The target is the archaeal UPF0292 protein GKB99_02060, or possibly one domain of it.

Target sequence: MEDSDRLLKIEQIICEIKDLSSEGAVIIVEGKKDREALKELGISDRILLASSFPLLNFAEDVSRKTNKAIIITDWDSRGEKIAKNISAYLRASGTKPNNLIRNKIKKLVQKEIKDVEGLSGYVNKLRVEVYNQHYP

Starting minibinder sequence: MSKLDRYLAASDRPLSRAARRAIDQLAARQGGEPRVTAEFIDSVVSGYLDEAGDDADDEFIVYMAQINRALRQ

The predicted pose of the binder on its target:
């Protein structure tokens, strides 16, 4: 996949997140640095940290605030397990989980980064590389 | 009779083999008689999801979440 195609697809996903957030979805990340990475990409509203344990209690608390949630956890084994468990708990509490966005990002970035914290840096690097390819 | 036994007895749905195995494995870790806490329920559901995979029964997860909600009262 060319860098320009990869960047275009990532930019489209960022827009999709913003659209869903404007429609009421909350965004769930693991920690403060993940939230800051998303803010750097322009995704600043409705971000909650999966910091309450047990995760079942966190998911119930989320369900009282929203009926839709976008789950953006790291792409390592721990992040995959958190996404799976939070999704099941949210469904059980009446909140619709969205893992499609996470999976789309994963396919585009998983060879380069494993965590959400690194997403903004990777996207910025890609923007510079694509610009330099067109304007050497 | 434990709180868990009372909640399970109130269900008209028998536990699947995977759900019972998850409960039994975690009860063994606590010395056999589990305290029904949010942490216990979270661990049971997490273990169940690991074992059942694509065969996971959403109604079991809903039921365990209902028990946890009652404990938070």
């Amino acid at each position: 996949m060319e860098d320009s195609d990869r960047l275009l697809k990532i930019e489209q996903i960022i827009c999709e997140i913003k659209d869903l957030s404007s429609e009421g979805a909350v965004i769930i990340v693991e920690g403060k640095k993940d939230r800051e990475a998303l803010k750097e990409l322009g995704i600043s509203d409705r971000i909650l940290l999966a910091s309450s344990f047990p995760l079942l209690n966190f998911a119930e608390d989320v369900s009282r605030k929203t009926n839709k949630a976008i789950i953006i956890t790291d792409w390592d084994s721990r992040g995959e397990k958190i996404a799976k468990n939070i999704s099941a708990y949210l469904r059980a509490s009446g909140t619709k989980p969205n893992n499609l966005i996470r999976n789309k990002i994963k396919k585009l970035v998983q060879k380069e980064i494993k965590d959400v914290e690194g997403l903004s840096g990777y996207v910025n690097k890609l923007r510079v590389e694509v610009y330099n390819q067109h304007y050497p | 009779m434990s709180k868990l036994d009372r909640y399970l007895a109130a269900s008209d749905r028998p536990l699947s083999r995977a759900a019972r195995r998850a409960i039994d494995q975690l009860a063994a870790r606590q010395g056999g008689e589990p305290r029904v806490t949010a942490e216990f329920i979270d661990s049971v559901v997490s273990g169940y999801l690991d074992e059942a995979g694509d065969d996971a029964d959403d109604e079991f997860i809903v039921y365990m979440a209902q028990i946890n909600r009652a404990l938070r009262q």

All structures here are computed, and every change in binding is a prediction rather than a measurement.

The first variant is E39N+L49V, both in the binder's helix 3. Glu39 rests against the target's Pro54, while Leu49 lies on the target's Asn85 and Ala88 and hydrogen-bonds to its Lys84 through the backbone. Predicted binding is weaker, and no reliable bound arrangement emerges. Valine is shorter than leucine and less suited to a helix, which may matter, but either edit could be responsible.

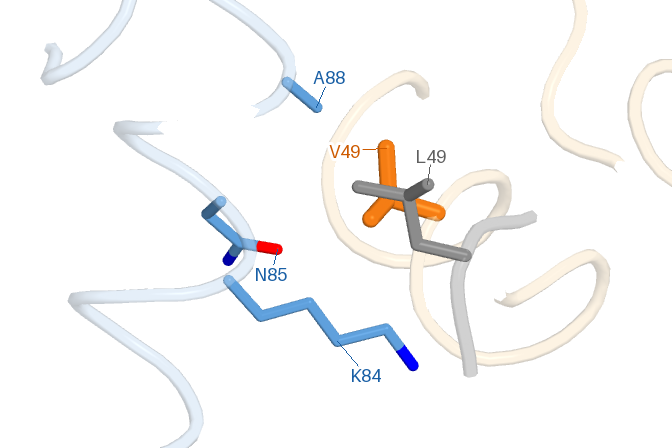
L49V beside target Lys84, Asn85 and Ala88, with the old side chain in gray, the new one in orange and target residues in blue. These views use one predicted model apiece and draw its polar contacts as dashes; the description keeps to bonds found in a majority of the models.

E39D+A65Y shortens the binder's Glu39, next to target Pro54, and enlarges Ala65 in helix 4, which only grazes target Leu56 and Ala92. Predicted binding is about the same, so the starting design remains the parent sequence. Tyr65 reaches the target's Leu56, Glu60 and Ser93, but Asp39 hardly meets Pro54, and binder Asp42 loses its packing and backbone hydrogen bond with target Tyr89. The gains and losses may cancel.

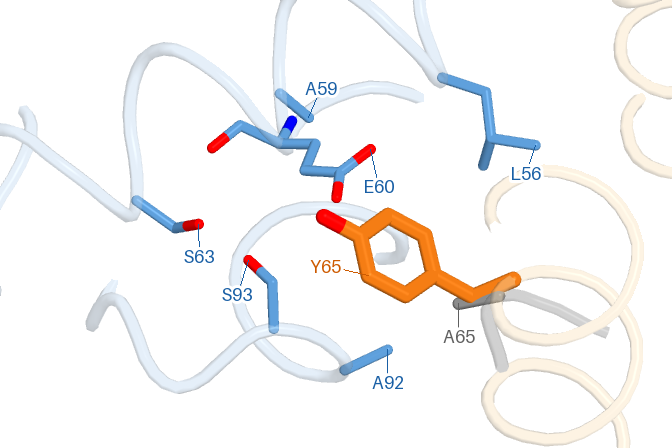
A65Y with target Leu56, Ala59, Glu60, Ser63, Ala92 and Ser93.

In A38V+S46G, the binder's Ala38 starts out against target Pro54, and its Ser46 hydrogen-bonds to target Lys81 and Asn85. The variant is predicted to bind worse, and its placement is uncertain. Glycine removes the hydroxyl and tends to loosen a helix, while valine may crowd Pro54. The two effects cannot be separated.

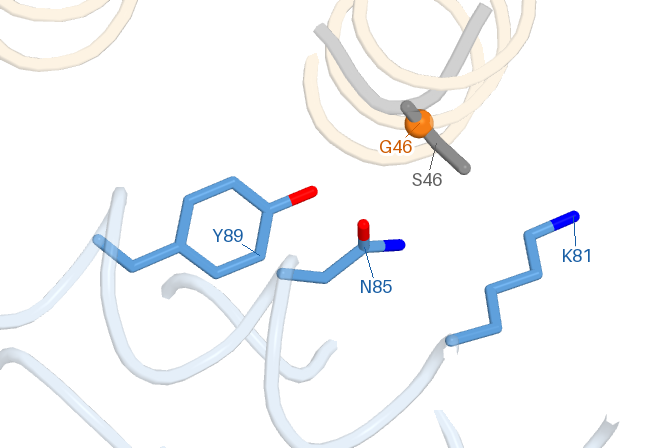
S46G with target Lys81, Asn85 and Tyr89.

V45N replaces a helix 3 valine that sits against the target's Tyr89. This edit is predicted to destabilize the complex, leaving no dependable binding geometry. An aromatic ring is a good partner for a small hydrocarbon side chain, and burying a polar amide there probably costs more in lost hydration than it returns.

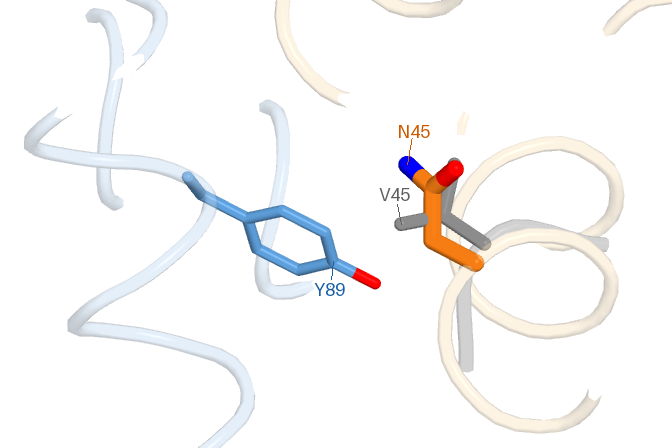
V45N near target Tyr89, with the variant laid onto the earlier design's pose.

The next variant is I41V+R72I. Binder Ile41 brushes target Leu56. Arg72, at the end of helix 4, lies against the target's Asn57, forms a salt bridge with its Asp61 and comes close to its like-charged Arg64. The result is a predicted loss, with no clear docking position. Isoleucine cannot replace the salt bridge, and valine has less reach toward Leu56, so either edit may contribute.

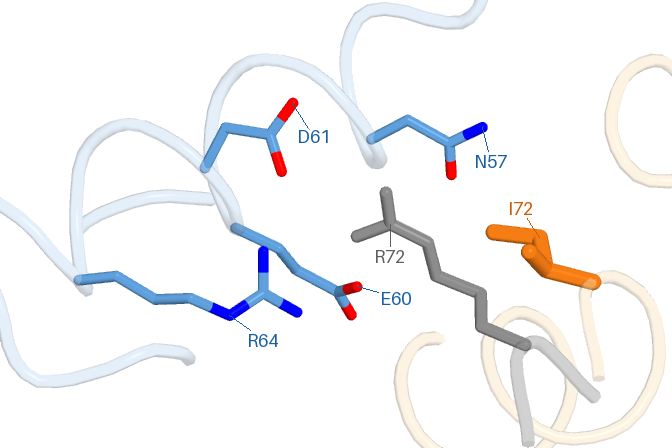
R72I with target Asn57, Glu60, Asp61 and Arg64.

S46P changes only the binder serine that hydrogen-bonds to target Lys81 and Asn85. Predicted binding is weaker, and the binder cannot be placed with confidence. Proline lacks both the hydroxyl and the backbone NH that a helix needs. Since the glycine variant also loses ground, a plausible shared cause is disruption of helix 3, though the missing hydrogen bonds could matter too.

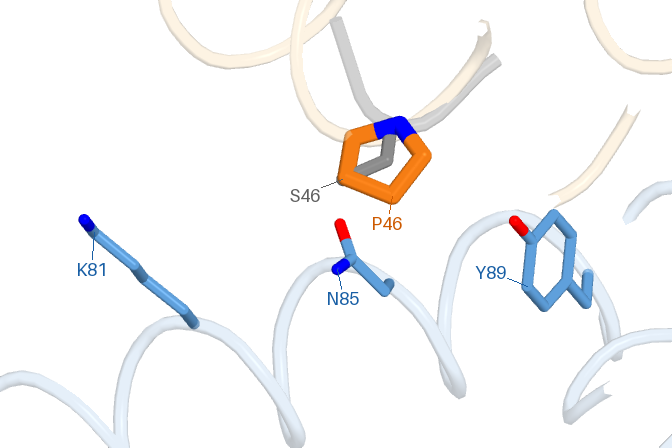
S46P with target Lys81, Asn85 and Tyr89.

V45Y+N68Q alters binder Val45, which contacts target Tyr89, and binder Asn68, which touches target Leu56 and hydrogen-bonds to Asn57. The pair is predicted to bind worse and yields no trustworthy complex. A tyrosine may be too large for the space beside Tyr89, and the longer glutamine may misplace its amide, but neither edit is tested alone.

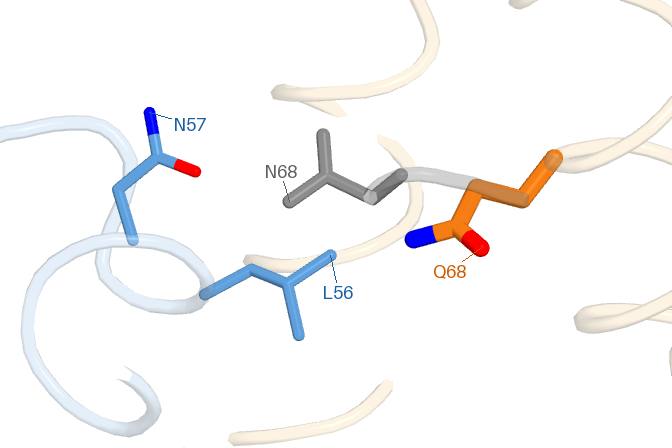
N68Q near target Leu56 and Asn57, with the variant laid onto the earlier design's pose.

L26V lies in the binder's helix 2, where the leucine has no steady contact with the target. Predicted binding is stronger, and this variant becomes the parent sequence. Val26 also stays off the target, so contacts do not explain the gain. An indirect effect on how the binder's helices fit together is possible.

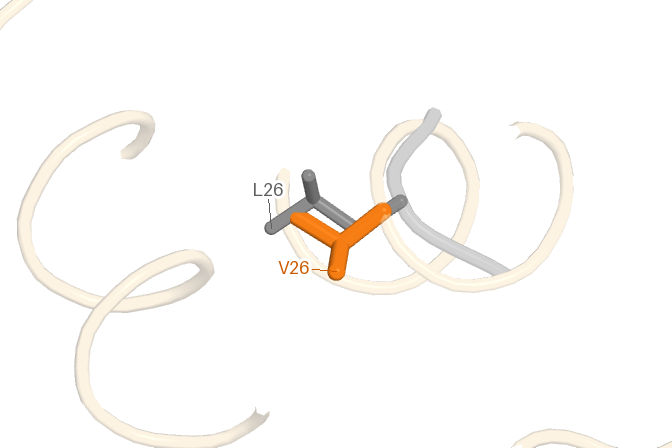
L26V, with no target residue close enough to be drawn.

E39L+D58R changes two binder acids that make only glancing contact in the new parent sequence, Glu39 with target Pro54 and Asp58 with target Arg91. The edits are predicted to destabilize the complex. Leu39 now lies against the target's Phe53 and Arg58 against its Arg91, while binder Arg72 is no longer close to target Arg64. The added contact does not pay off, perhaps because it brings two positively charged arginines together.

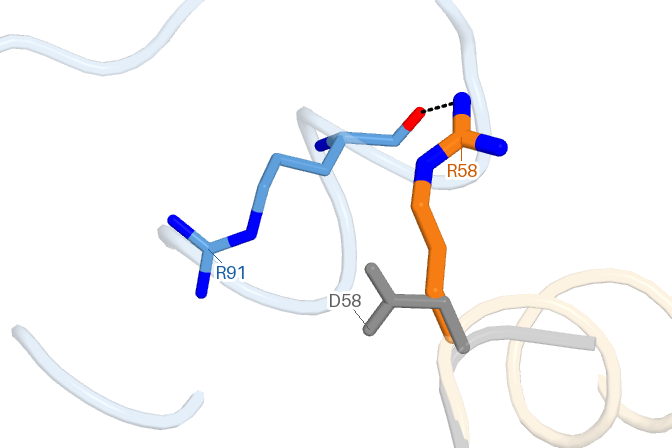
D58R with target Arg91.

D58R+R69N combines the same edit at binder Asp58, near target Arg91, with replacement of Arg69, which forms a salt bridge with target Glu60. This variant is predicted to bind worse than the parent sequence. Arg58 only skims Arg91, and Asn69 scarcely reaches the target's Glu60 and Arg64. Losing the salt bridge is a likely cost, although the charge reversal at 58 is common to this variant and the previous one and may also count.

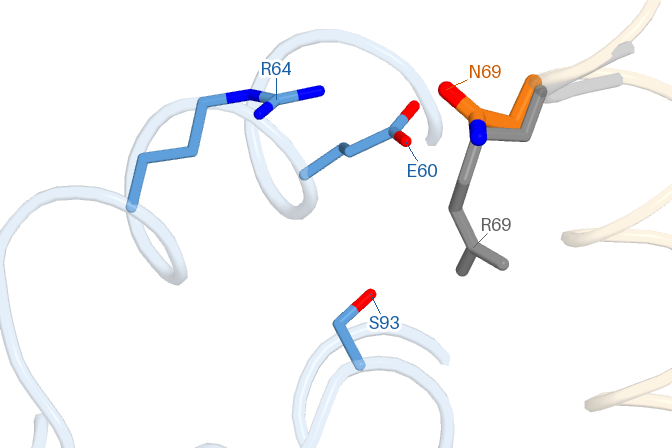
R69N with target Glu60, Arg64 and Ser93.

In L49I+I61R, both original binder residues cover the target's Ala88, with Leu49 also touching target Asn85 and Ile61 touching target Ala92. Predicted binding is far weaker, and no convincing bound structure forms. Arginine puts a long, charged side chain onto a small nonpolar patch, which probably accounts for much of the loss. Isoleucine at 49, branched near the backbone like the earlier valine, may add to it.

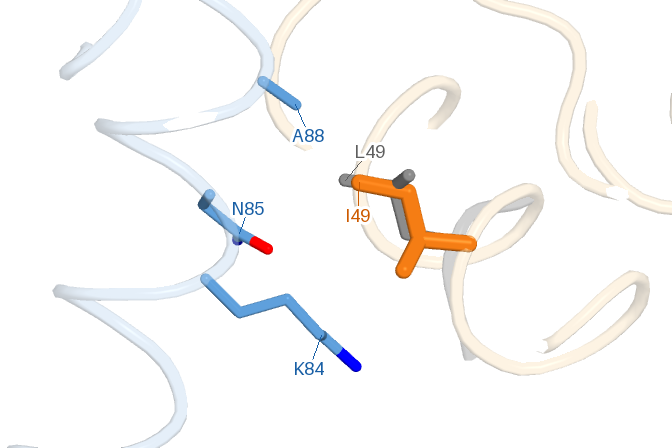
L49I near target Lys84, Asn85 and Ala88, with the variant laid onto the earlier design's pose.

G47R+N68E changes binder Gly47, a helix 3 residue with no lasting target contact, and Asn68, which touches target Leu56 and hydrogen-bonds to target Asn57. The outcome is a large predicted gain, and both edits join L26V in the parent sequence. Arg47 makes no steady contact either. Glu68 keeps the contact with Leu56, but gives up the hydrogen bond and sits near the target's like-charged Glu60.

Elsewhere, binder Ala38 gains contact with target Leu56, Ile41 with target Tyr89, and Asp42 with target Leu55. Asp42 loses its packing and backbone hydrogen bond with Tyr89, and binder Ser46 loses its bond to target Lys81. Replacing glycine may steady helix 3 and let it seat better, but neither edit can be credited separately.

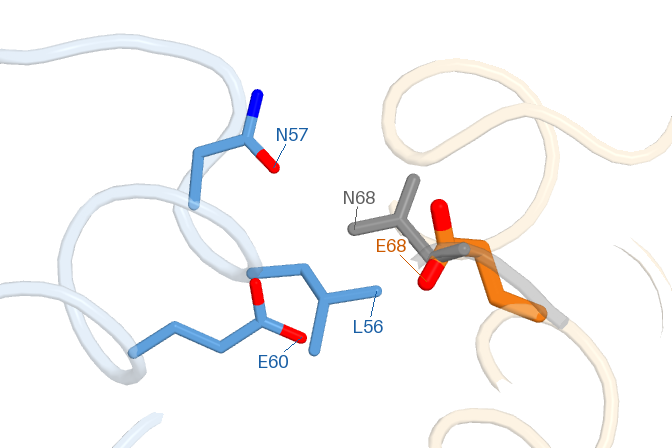
N68E with target Leu56, Asn57 and Glu60.

D50E lengthens the binder aspartate that forms a salt bridge with target Lys81. Predicted binding is essentially unchanged, and the parent sequence keeps Asp50. Glu50 makes the same salt bridge, presumably because the flexible lysine can meet an acid of either length.

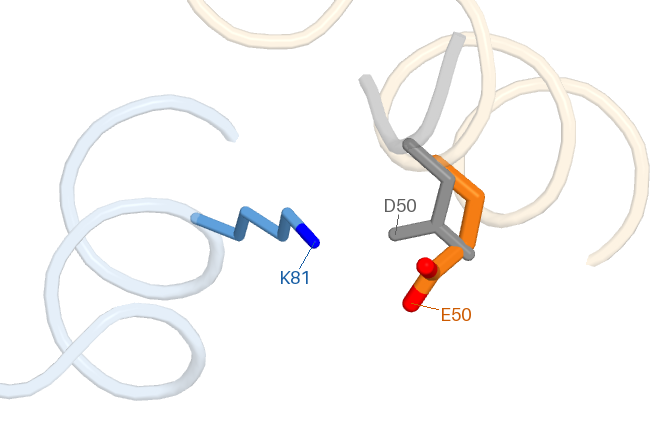
D50E with target Lys81.

L49R replaces a binder leucine that now lies against the target's Lys81 and Lys84. It is predicted to bind worse. Arg49 retains those contacts and adds a hydrogen bond to target Asn85, but places its positive charge near Lys84. Binder Ala56 and Asp58 lose contact with that lysine, and binder Ile41 with target Tyr89. Leucine probably suits this site because it covers the lysines' hydrocarbon stems without repelling their tips.

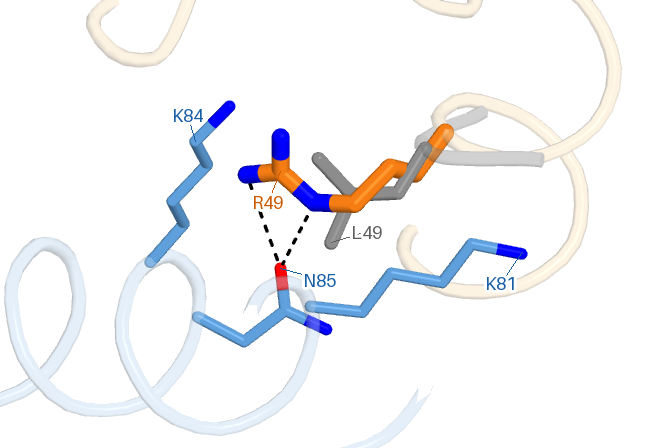
L49R with target Lys81, Lys84 and Asn85.

I61L swaps binder Ile61, which sits on target Ala88 and Tyr89, for its isomer. This single edit is predicted to destabilize the complex severely. Leu61 keeps Ala88 but loses Tyr89, and binder Ala56 and Asp58 come away from target Lys84. With size and nonpolar character unchanged, the shape of isoleucine appears to be what matters.

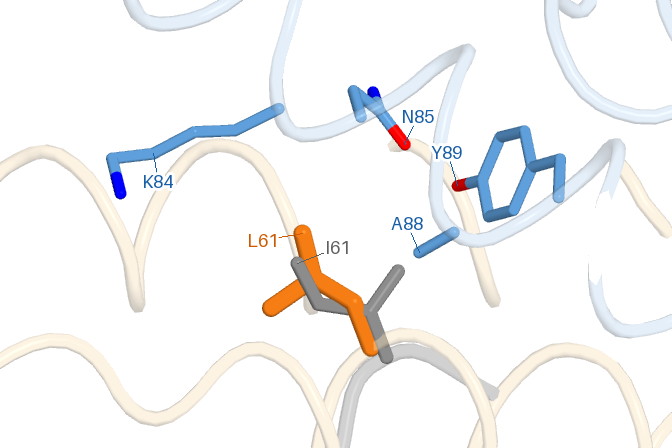
I61L with target Lys84, Asn85, Ala88 and Tyr89.

E39W+I61F places aromatic rings at binder Glu39, which rests on target Pro54, and Ile61, which rests on target Ala88 and Tyr89. Predicted binding is much weaker, and the binder shifts on the target. Trp39 just grazes target Phe53, while Phe61 contacts target Tyr89 and Ala92 and leaves Ala88. Binder Ala38 and Asp42 pick up Phe53, and Ser46 bonds to target Asn85, but Ala38 and Ile41 lose target Leu56, and Ile41 also loses Tyr89. This fits a need for isoleucine's shape at 61, though the tryptophan may share the blame.

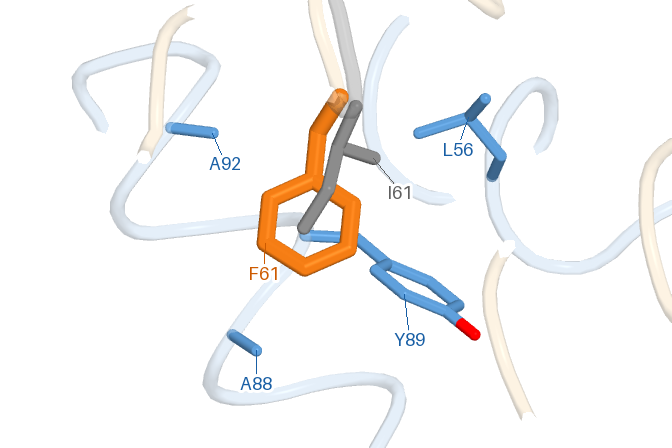
I61F with target Leu56, Ala88, Tyr89 and Ala92, with the old binder laid onto the new pose.

V62Y+A65W enlarges two residues of binder helix 4: Val62, against target Ala88 and Ala92, and Ala65, against target Tyr89. The result is a large predicted loss. Tyr62 keeps only Ala92, while Trp65 spreads across the target's Leu56, Ala59, Glu60, Tyr89 and Ser93. In helix 3, Asp42 gains contact with target Tyr89, Leu49 with target Ala88, and Ser46 a hydrogen bond to target Lys81. However, binder Ile41 loses Tyr89, and binder Ala56 and Asp58 lose target Lys84. The two rings together probably disturb a close fit. The earlier variant with Tyr65 was neutral, so bulk at 65 is not necessarily the cause.

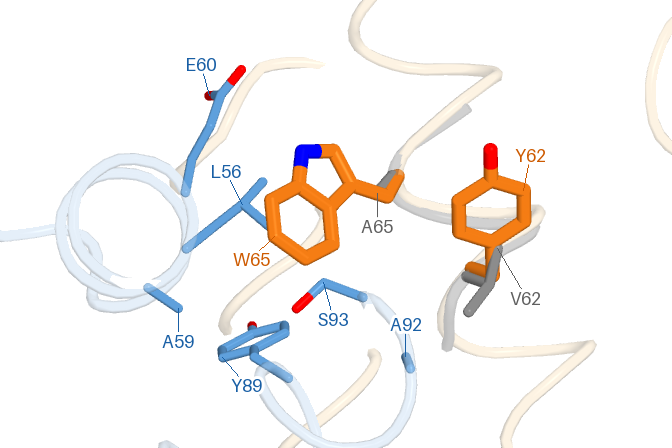
V62Y+A65W with target Leu56, Ala59, Glu60, Tyr89, Ala92 and Ser93, with the old binder laid onto the new pose.

The best design overall carries L26V+G47R+N68E. It is predicted to bind far better than the starting design, and its interface is modelled with confidence.

Final sequence: MSKLDRYLAASDRPLSRAARRAIDQVAARQGGEPRVTAEFIDSVVSRYLDEAGDDADDEFIVYMAQIERALRQ

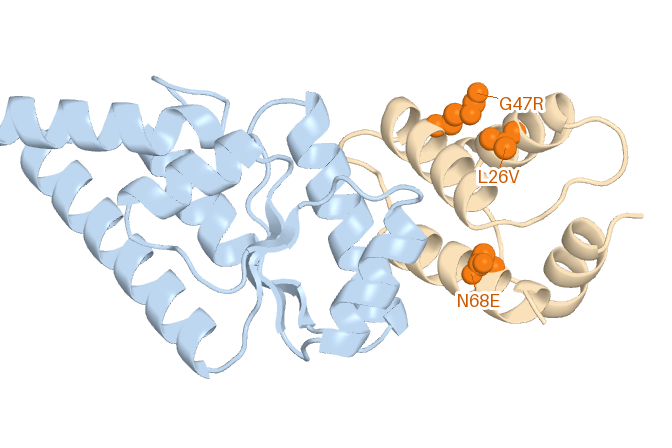
The whole final complex, with the target in pale blue, the binder in pale orange and the side chains that differ from the start as orange spheres.

The predictions favor a binder that fits compact nonpolar side chains around the target's Leu56, Ala88, Tyr89 and Ala92. Binder helix 3 supplies Ala38, Ile41 and Val45, and helix 4 supplies Ile61, Val62 and Ala65. Single edits give the clearest support to isoleucine at 61, where even leucine is costly, and to a nonpolar residue at 45. Leucine is also preferred at 49, along the target's Lys81 and Lys84.

Polar contacts surround this core in the final model. Binder Asp42 hydrogen-bonds to the target's Tyr89 and to the backbone of its Leu55 and Leu56. Binder acids at 50, 58 and 59 pair with target Lys81, Lys84 and Arg91 respectively, and either aspartate or glutamate serves at 50. Binder Arg69 and Arg72 pair with target Glu60, and Arg69 also bonds to the target's Ser93 and Ala92 backbone. Away from the interface, the predictions favor Val26, and they favor Arg47 in combination with the interface residue Glu68.

They disfavor proline at binder position 46 and arginine at 49. With less certainty, because the edits come in pairs, they also disfavor glycine at 46, arginine at 58 or 61, large rings at 45, 61 or 62, and removal of the arginines at 69 and 72. On this target, extra contacts bring no predicted benefit when they come with a disturbed fit around Tyr89 and Lys84.